Edits to a minibinder against the nitrite reductase [NAD(P)H] small subunit

The starting design was a 94-residue helical minibinder, modelled with its second helix and C-terminal loop against strands and loops of the nitrite reductase [NAD(P)H] small subunit. All structures and binding effects described here, however plausible, were computed rather than measured.

Target sequence: MTATLQRSDVQASWRTVCQRADLVANSGVVAWVDGAQVALFYLPREGDAVYAVDHRDPKSGANVIGRGIVGHLAGALVVASPLYKQHFRLADGSCVEFPEQRLRVWPARITGDAVEIAA

Starting design: DLVDDIVKYYEKNFKGKPLSPEYVIDAIYEAAHKKKIKDIDKEKLKKIGKELAKKLLEKGLIKNEKEKEMLIKYIEENVDEILEMIKRYIHVNN

In silico complex, binder last:
């Protein structure tokens, strides 16, 4: 029981990173969270979903992912890196074309006017 | 100086990589964020872009005049988007 609560407590470490009004529909905006650049993708037509992924492209090391184009590929919501066009699944950060590439992802949610991530 | 900070970041992270305007945008955003610059306008950003491209060429971080001109054109064509990225300065509250 205590171990389960500890995992829930880690997940319950939600932090406000911006307001709903700061988000841009179907596009990425970037927040600085504990030294990381986090790309926040807001998809109102996907059930008002928000995704938080690493802004850093793992191939190039450049902070570019938040400028990527969102779309559907292989049955998943993805973002295309602006540099090399590889596609990362927004839900878990896995790369469609290259299994060795992965973006860090954070749980993200919208609570009222606050946009939160579990960091 | 903002341009010098941009060049330092670019050299540290992208020296020897094939040119992409995205590397320059990353460097601009990083330098502007660290200096907490929010009051730059379109004309100032265009001037920064020209000076930056010139310094990158002078330091051998981009290859030739064609790459310099491509970079200047890219910044000028995307100036509004770059300004919006600079102005969006989101901090997590403690």
């Amino acid at each position: 029981m205590t171990a389960t609560l500890q995992r829930s407590d880690v997940q319950a470490s939600w932090r406000t990173v911006c307001q709903r009004a700061d988000l841009v529909a179907n596009s990425g905006v970037v927040a600085w969270v504990d030294g990381a650049q986090v790309a926040l993708f807001y998809l109102p037509r996907e059930g008002d979903a928000v995704y938080a992924v690493d802004h850093r492209d793992p191939k190039s090391g450049a902070n570019v992912i938040g400028r990527g184009i969102v779309g559907h590929l292989a049955g998943a919501l993805v973002v295309a890196s602006p540099l090399y066009k590889q596609h990362f699944r927004l839900a878990d950060g896995s790369c469609v074309e290259f299994p060795e590439q992965r973006l860090r992802v954070w749980p993200a949610r919208i609570t009222g006017d606050a946009v939160e991530i579990a960091a | 100086d903002l341009v010098d900070d941009i060049v330092k970041y670019y050299e540290k992270n992208f020296k020897g990589k094939p040119l992409s305007p995205e590397y320059v945008i990353d460097a601009i955003y990083e330098a502007a964020h660290k200096k907490k610059i929010k009051d730059i306008d379109k004309e100032k950003l265009k001037k920064i872009g020209k000076e930056l491209a010139k310094k990158l060429l002078e330091k051998g971080l981009i290859k030739n005049e064609k790459e310099k001109e491509m970079l200047i054109k890219y910044i000028e064509e995307n100036v509004d988007e770059i300004l919006e990225m600079i102005k969006r300065y989101i901090h997590v509250n403690n």

Binder helix 2 ran from target Leu83, past the loop containing Ala62 and Asn63, to the strand residues Trp32 and Gln37. Helix 4 met target Arg67, and the binder's tail lay along target Val17, Cys18 and Ala31. Each mutant was compared with the baseline, the best design up to that point, and its edits were discarded unless it became the new baseline.

The first mutant was p.Asn13Lys/p.Glu22Arg. Binder Asn13 had no steady contact, while Glu22 rested against target Val64 and Leu83 and formed a salt bridge with Arg67. The pair was predicted to worsen binding, and no reliable pose emerged. Removing the glutamate from this patch may have unsettled it, although the two edits could not be separated.

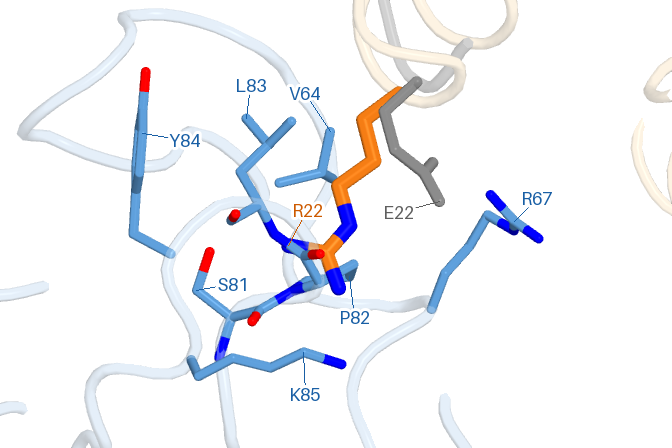
The p.Glu22Arg edit, laid onto the earlier pose near target Val64, Arg67 and Leu83, with the old side chain gray, the new one orange and target residues blue. The close-ups each come from a single predicted structure, whose polar contacts are dashed; the discussion ignores those that don't recur across predictions.

In p.Ser20Trp/p.Glu22Val, binder Glu22 was replaced again, along with Ser20, a loop residue that only grazed target Leu83. Introducing these edits lowered predicted binding and left the binder's placement uncertain. Loss of the glutamate was the common thread with the previous mutant, but tryptophan may also have been too bulky.

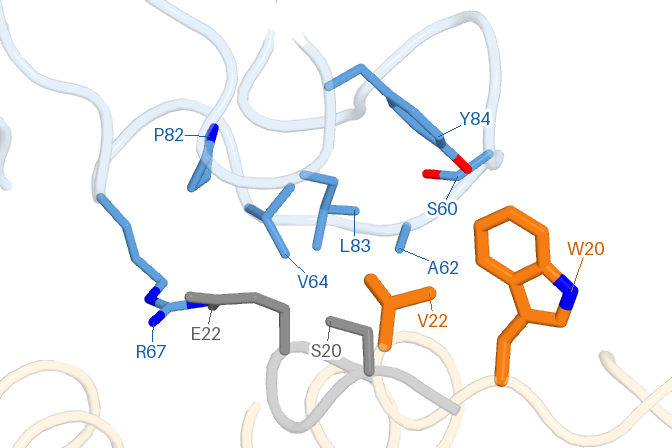
The p.Ser20Trp and p.Glu22Val edits near target Val64, Arg67, Leu83 and Tyr84.

The mutant p.Ile25Asp/p.Ile90Phe altered binder Ile25, which leaned on target Arg67, and Ile90, which nestled against target Cys18 and Ala31 while hydrogen bonding, backbone to backbone, with Trp32. Computed affinity went down, with no trustworthy pose. A rigid ring may fit poorly where isoleucine sat, and aspartate removed a hydrophobic surface from helix 2.

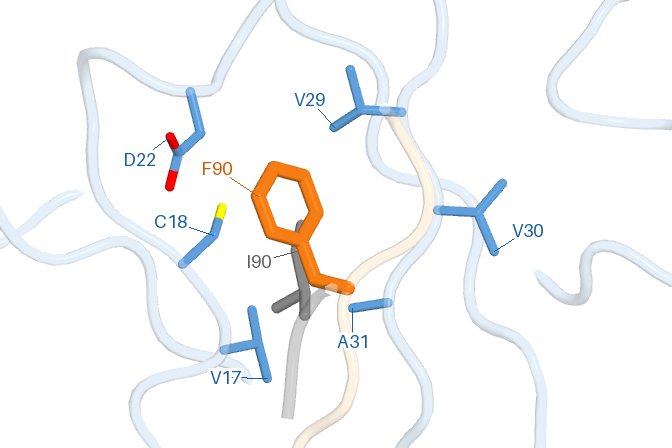
The p.Ile90Phe edit beside target Val17, Cys18, Val29 and Ala31.

Next came p.Ser20Phe/p.Val24Ala, at the binder serine brushing target Leu83 and a helix 2 valine with no lasting target contact. This pair was predicted to improve binding greatly and became the baseline. Phe20 packed against target Leu83 and Tyr84, while Ala24 remained out of contact. Binder Lys17 gained a hydrogen bond to the target Ser60 backbone, and binder Glu81 took over the Arg67 salt bridge from Glu22. Binder Glu22 also left target Val64, and Ile25 left Arg67. Covering a hydrophobic patch with an aromatic ring was the likeliest benefit, though the smaller Ala24 may have helped the helices settle.

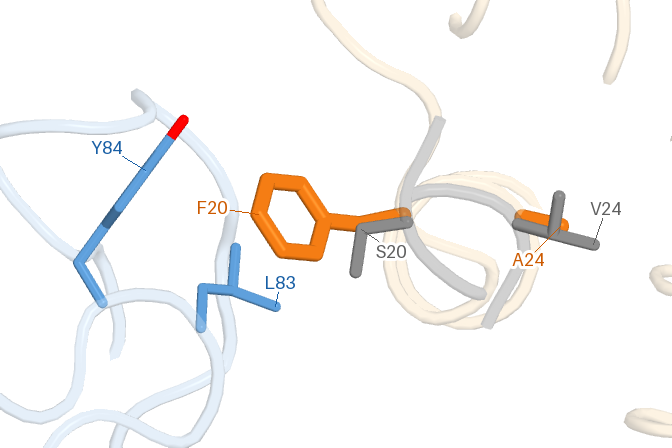
The p.Ser20Phe and p.Val24Ala edits, with target Leu83 and Tyr84.

In p.Phe14Leu/p.Glu81Pro, the edits fell on binder Phe14, which covered target Ala62, and Glu81, now paired with target Arg67. Introducing them sharply lowered expected binding, and the complex could not be modelled with confidence. Proline both removes the charge and tends to break helices, so damage to helix 4 was a reasonable suspicion.

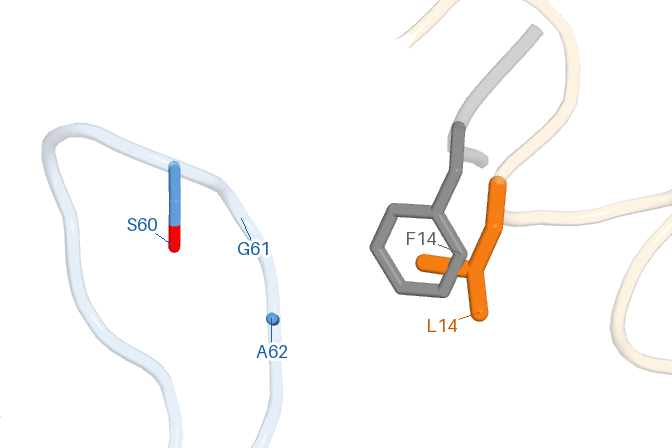
The p.Phe14Leu edit beside target Ser60, Gly61 and Ala62.

The mutant p.Glu81Trp/p.Val92Tyr changed the same glutamate and the binder tail valine that touched target Val17. Predicted affinity fell. Trp81 lay against target Arg67, and Tyr92 still reached Val17. Both sites thus stayed occupied, suggesting that aromatic packing on the arginine was an incomplete substitute for charge pairing, or that tyrosine suited the tail less well.

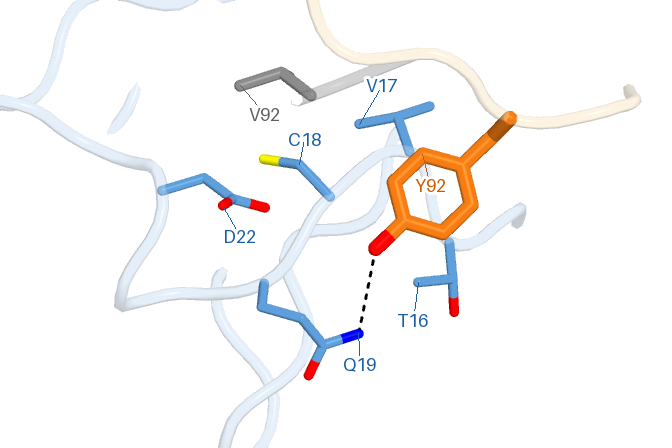
The p.Val92Tyr edit near target Thr16, Val17 and Cys18, with the old binder laid onto the new pose.

The pair p.Glu30Thr/p.His33Phe concerned two helix 2 residues resting on target Trp32, of which Glu30 also hydrogen bonded to target Gln37. It was predicted to improve binding and was carried forward as the baseline, together with Phe20 and Ala24. Thr30 kept the glutamate's contacts, and Phe33 stayed on Trp32. Binder Tyr29 additionally reached target Val30, and binder Val92 reached target Val33. Less polar neighbours probably suited the tryptophan's ring, but neither edit could be credited alone.

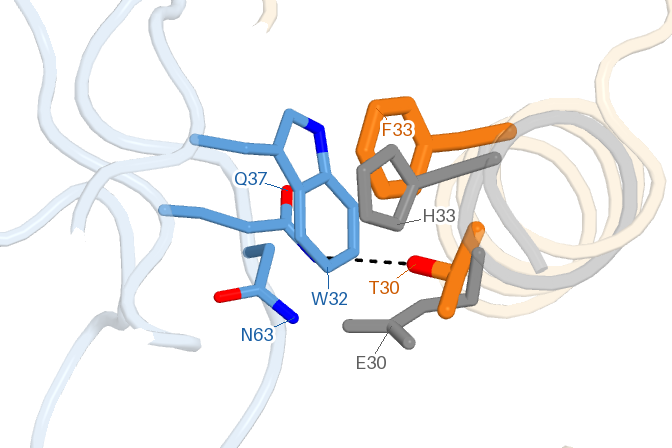
The p.Glu30Thr and p.His33Phe edits around target Trp32, Gln37 and Asn63.

In p.Asp26Ser/p.Ile90Glu, the tail isoleucine on target Cys18 and Ala31 was replaced along with binder Asp26, which packed against target Asn63 and hydrogen bonded to its side chain and backbone. Introducing these edits greatly reduced modelled binding, and no dependable pose was found. Serine probably could not reproduce the aspartate's bonding, while glutamate brought a charge to a nonpolar site.

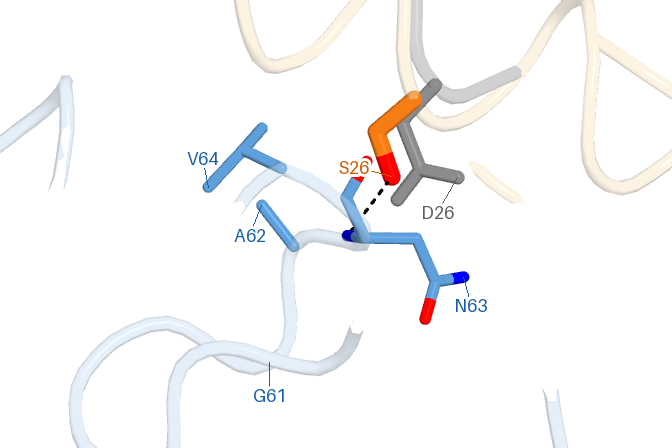
The p.Asp26Ser edit beside target Gly61, Ala62, Asn63 and Val64.

The mutant p.Phe20Met/p.Glu81Thr exchanged the binder ring on target Leu83 and Tyr84 and the acid facing target Arg67. Computed affinity dropped steeply. Met20 kept Leu83 but missed Tyr84, and Thr81 made no steady contact. Binder Tyr29 also lost target Trp32, and Val92 lost target Val33. Methionine apparently covered less of the patch than a flat ring, and threonine lacked the reach and charge for the arginine.

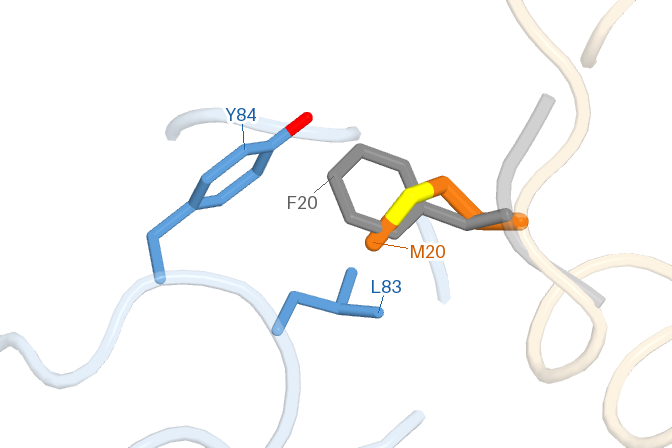
The p.Phe20Met edit beside target Leu83 and Tyr84.

Then came p.Tyr23Leu/p.Arg88Gln. Binder Tyr23 sat on target Ala62, whereas Arg88 only skimmed target Asp22, Val24 and Val29. The pair was predicted to weaken binding considerably. Leu23 scarcely reached target Ala62 and Leu83, and Gln88 just brushed target Val30. The binder's Lys17 hydrogen bond and Glu81 salt bridge both disappeared, so the smaller side chain at 23 may have loosened this end of the interface.

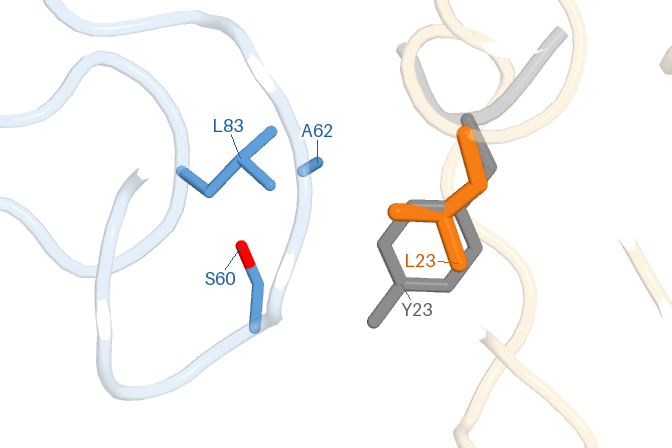
The p.Tyr23Leu edit near target Ser60, Ala62 and Leu83.

In p.Phe14Leu/p.Tyr89Phe, the binder ring on target Ala62 was edited again, now with Tyr89, which lightly touched target Val30. Introducing the pair lowered predicted binding. Leu14 lost steady contact, although Phe89 settled on target Val30 and binder Arg88 on target Val24. Binder Tyr29 and Thr30 both came off target Trp32. Leucine seemed too short to reach Ala62, but a pose survived here, which cast further suspicion on Pro81 in the earlier Leu14 mutant.

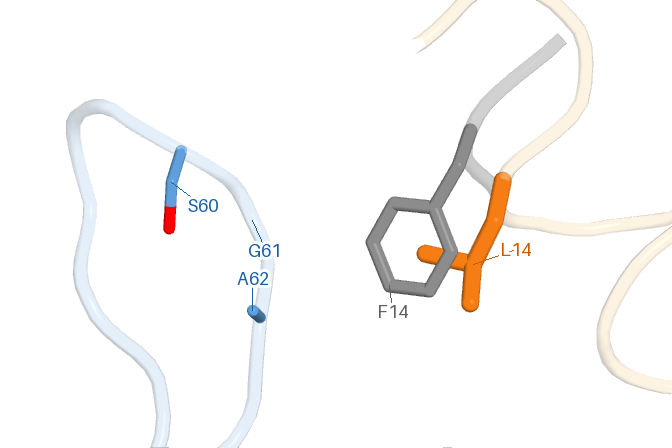
The p.Phe14Leu edit facing target Ser60, Gly61 and Ala62.

The mutant p.Tyr29Arg/p.Phe33Tyr changed two binder rings on target Trp32. Tyr29 also hydrogen bonded to that residue and lay against target Val30 and Gln37. Expected affinity fell markedly. Arg29 gave up these contacts for a hydrogen bond to target His55, while Tyr33 remained on Trp32 and binder Tyr89 joined it. Loss of the broad aromatic contact at 29 was the more likely cause.

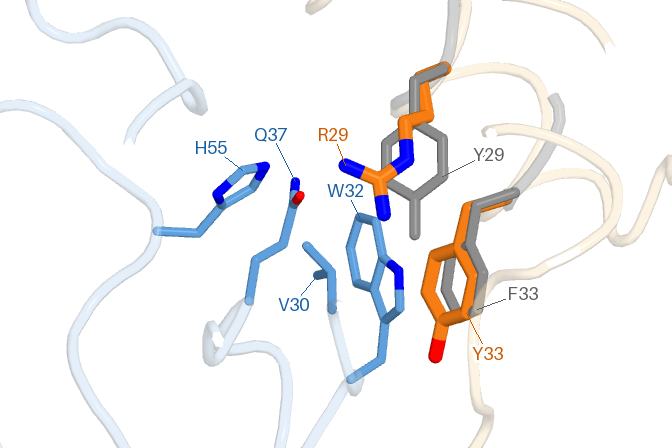
The p.Tyr29Arg and p.Phe33Tyr edits with target Val30, Trp32, Gln37 and His55.

The pair p.Lys17Arg/p.Arg88Lys swapped basic residues at binder Lys17, bonded to the target Ser60 backbone, and Arg88, in glancing contact with target Asp22, Val24 and Val29. It was predicted to worsen binding greatly and gave no credible pose. Both edits preserved charge, and the known contacts did not explain so large an effect.

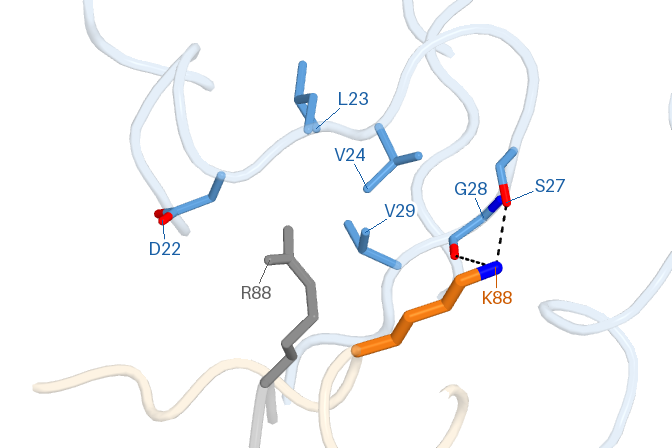
The p.Arg88Lys edit near target Asp22, Val24 and Val29.

In p.Phe14Tyr/p.Ile90Lys, a hydroxyl was added to the binder ring on target Ala62, and the isoleucine against target Cys18 and Ala31 became basic. Introducing these edits severely lowered computed binding, leaving the pose unresolved. Lysine probably matched the nonpolar site no better than glutamate had, though a contribution from Tyr14 could not be excluded.

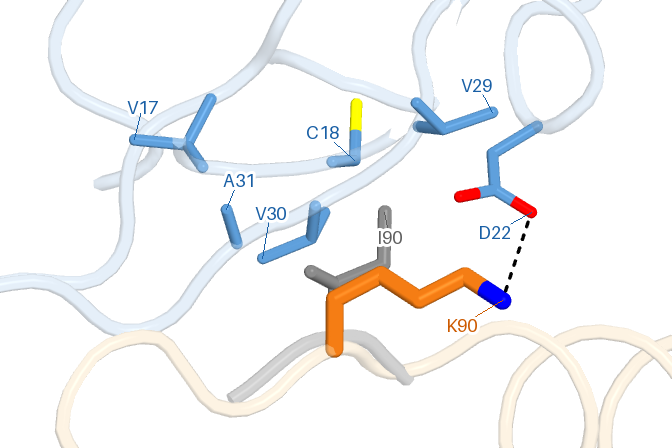
The p.Ile90Lys edit beside target Val17, Cys18, Val29 and Ala31.

The mutant p.Asp26Ser/p.Met85Trp revisited the binder aspartate bonded to target Asn63 and enlarged Met85, which rested on target Arg67. Predicted affinity was far lower, and the binder shifted position. Ser26 retained only the bond to the Asn63 backbone, while Trp85 spread over target Gly66 and Arg67. Binder Phe14 reached target Gly61, Phe33 reached Ala31, and Glu22 regained its Arg67 salt bridge, but Tyr29 left target Val30 and Trp32. A weaker hold on Asn63 and a bulkier helix 4 could each have displaced the binder.

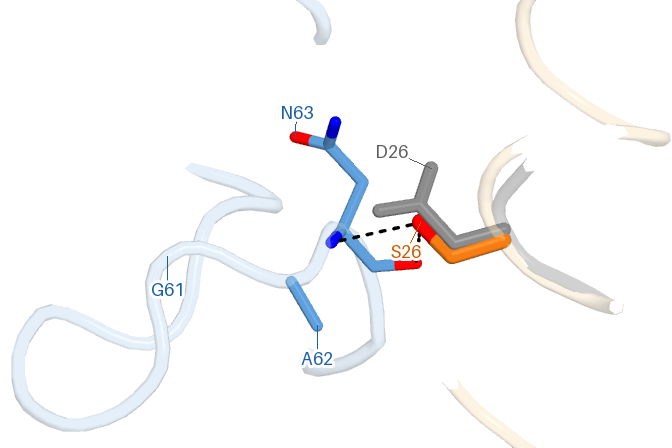
The p.Asp26Ser edit facing target Gly61, Ala62 and Asn63.

The pair p.Thr30His/p.Glu81Asp altered the binder threonine engaging target Trp32 and Gln37 and shortened the acid paired with target Arg67. It was predicted to impair binding substantially. His30 stayed on Trp32 without bonding to Gln37, and Asp81 had no stable partner. Binder Arg88 gained hydrogen bonds to target Ser27, Gly28 and Val30, but Tyr29 lost its hold on target Trp32, as did the backbone of Val92. The salt bridge evidently needed glutamate's length as well as its charge.

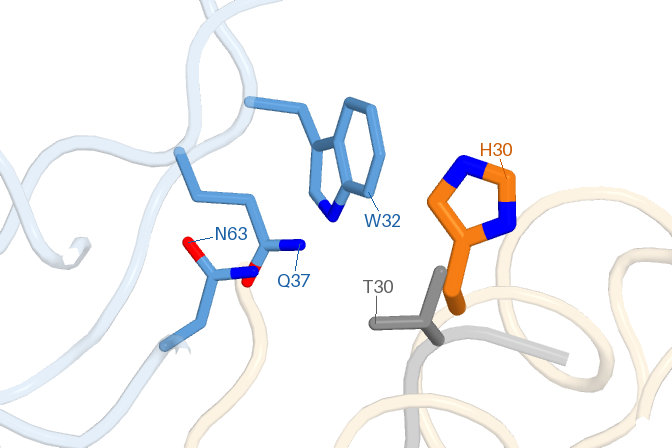
The p.Thr30His edit with target Trp32, Gln37 and Asn63.

In p.Glu22Ser/p.Ile90Phe, the edits fell on binder Glu22, which in this baseline packed only against target Leu83, and on Ile90, seated on target Cys18 and Ala31. Introducing them greatly lowered modelled binding, and the binder could not be placed reliably. Both positions had been changed in earlier mutants that lacked a pose, so either could have been responsible.

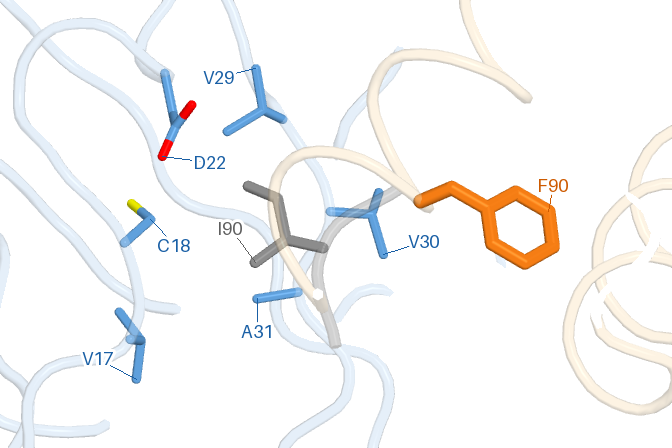
The p.Ile90Phe edit, laid onto the earlier pose near target Val17, Cys18 and Ala31.

The best design overall was p.Ser20Phe/p.Val24Ala/p.Glu30Thr/p.His33Phe. It was predicted to bind far better than the starting design, with a confidently modelled interface.

Final design: DLVDDIVKYYEKNFKGKPLFPEYAIDAIYTAAFKKKIKDIDKEKLKKIGKELAKKLLEKGLIKNEKEKEMLIKYIEENVDEILEMIKRYIHVNN

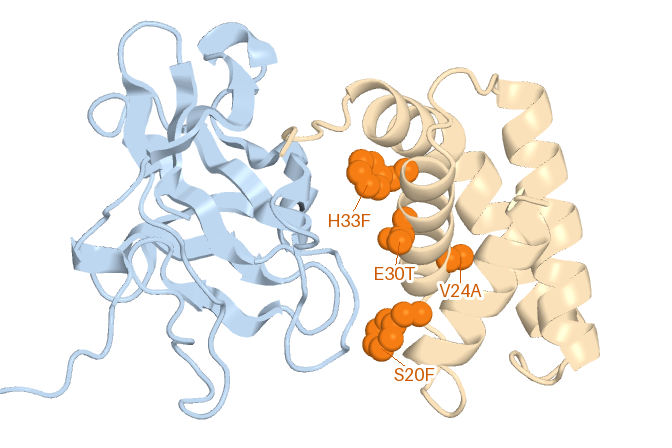
The whole final complex, with the target pale blue, the binder pale orange and the side chains that differ from the start as orange spheres.

Taken together, the predictions favored aromatic cover for the target's exposed hydrophobic surfaces: binder Phe20 on Leu83 and Tyr84, Phe14 and Tyr23 on Ala62, and Tyr29 and Phe33 around Trp32. They favored precisely placed polar groups alongside, with binder Asp26 and Tyr9 bonding to target Asn63, Thr30 to Gln37, and Lys17 to the Ser60 backbone. Target Arg67 was best served by a full-length glutamate at binder position 81, with Met85 beside it. In the tail, the models preferred branched aliphatic residues at 90 and 92, whose backbones paired with the target strand at Trp32.

The predictions argued against charged or aromatic residues at binder position 90, replacing Glu22 or Arg88, shortening the acids at 26 and 81, and trading the rings at 14, 20, 23 and 29 for non-aromatic side chains. Because every mutant carried two edits, these preferences remained inferences, firmest where a position gave the same result with different partners.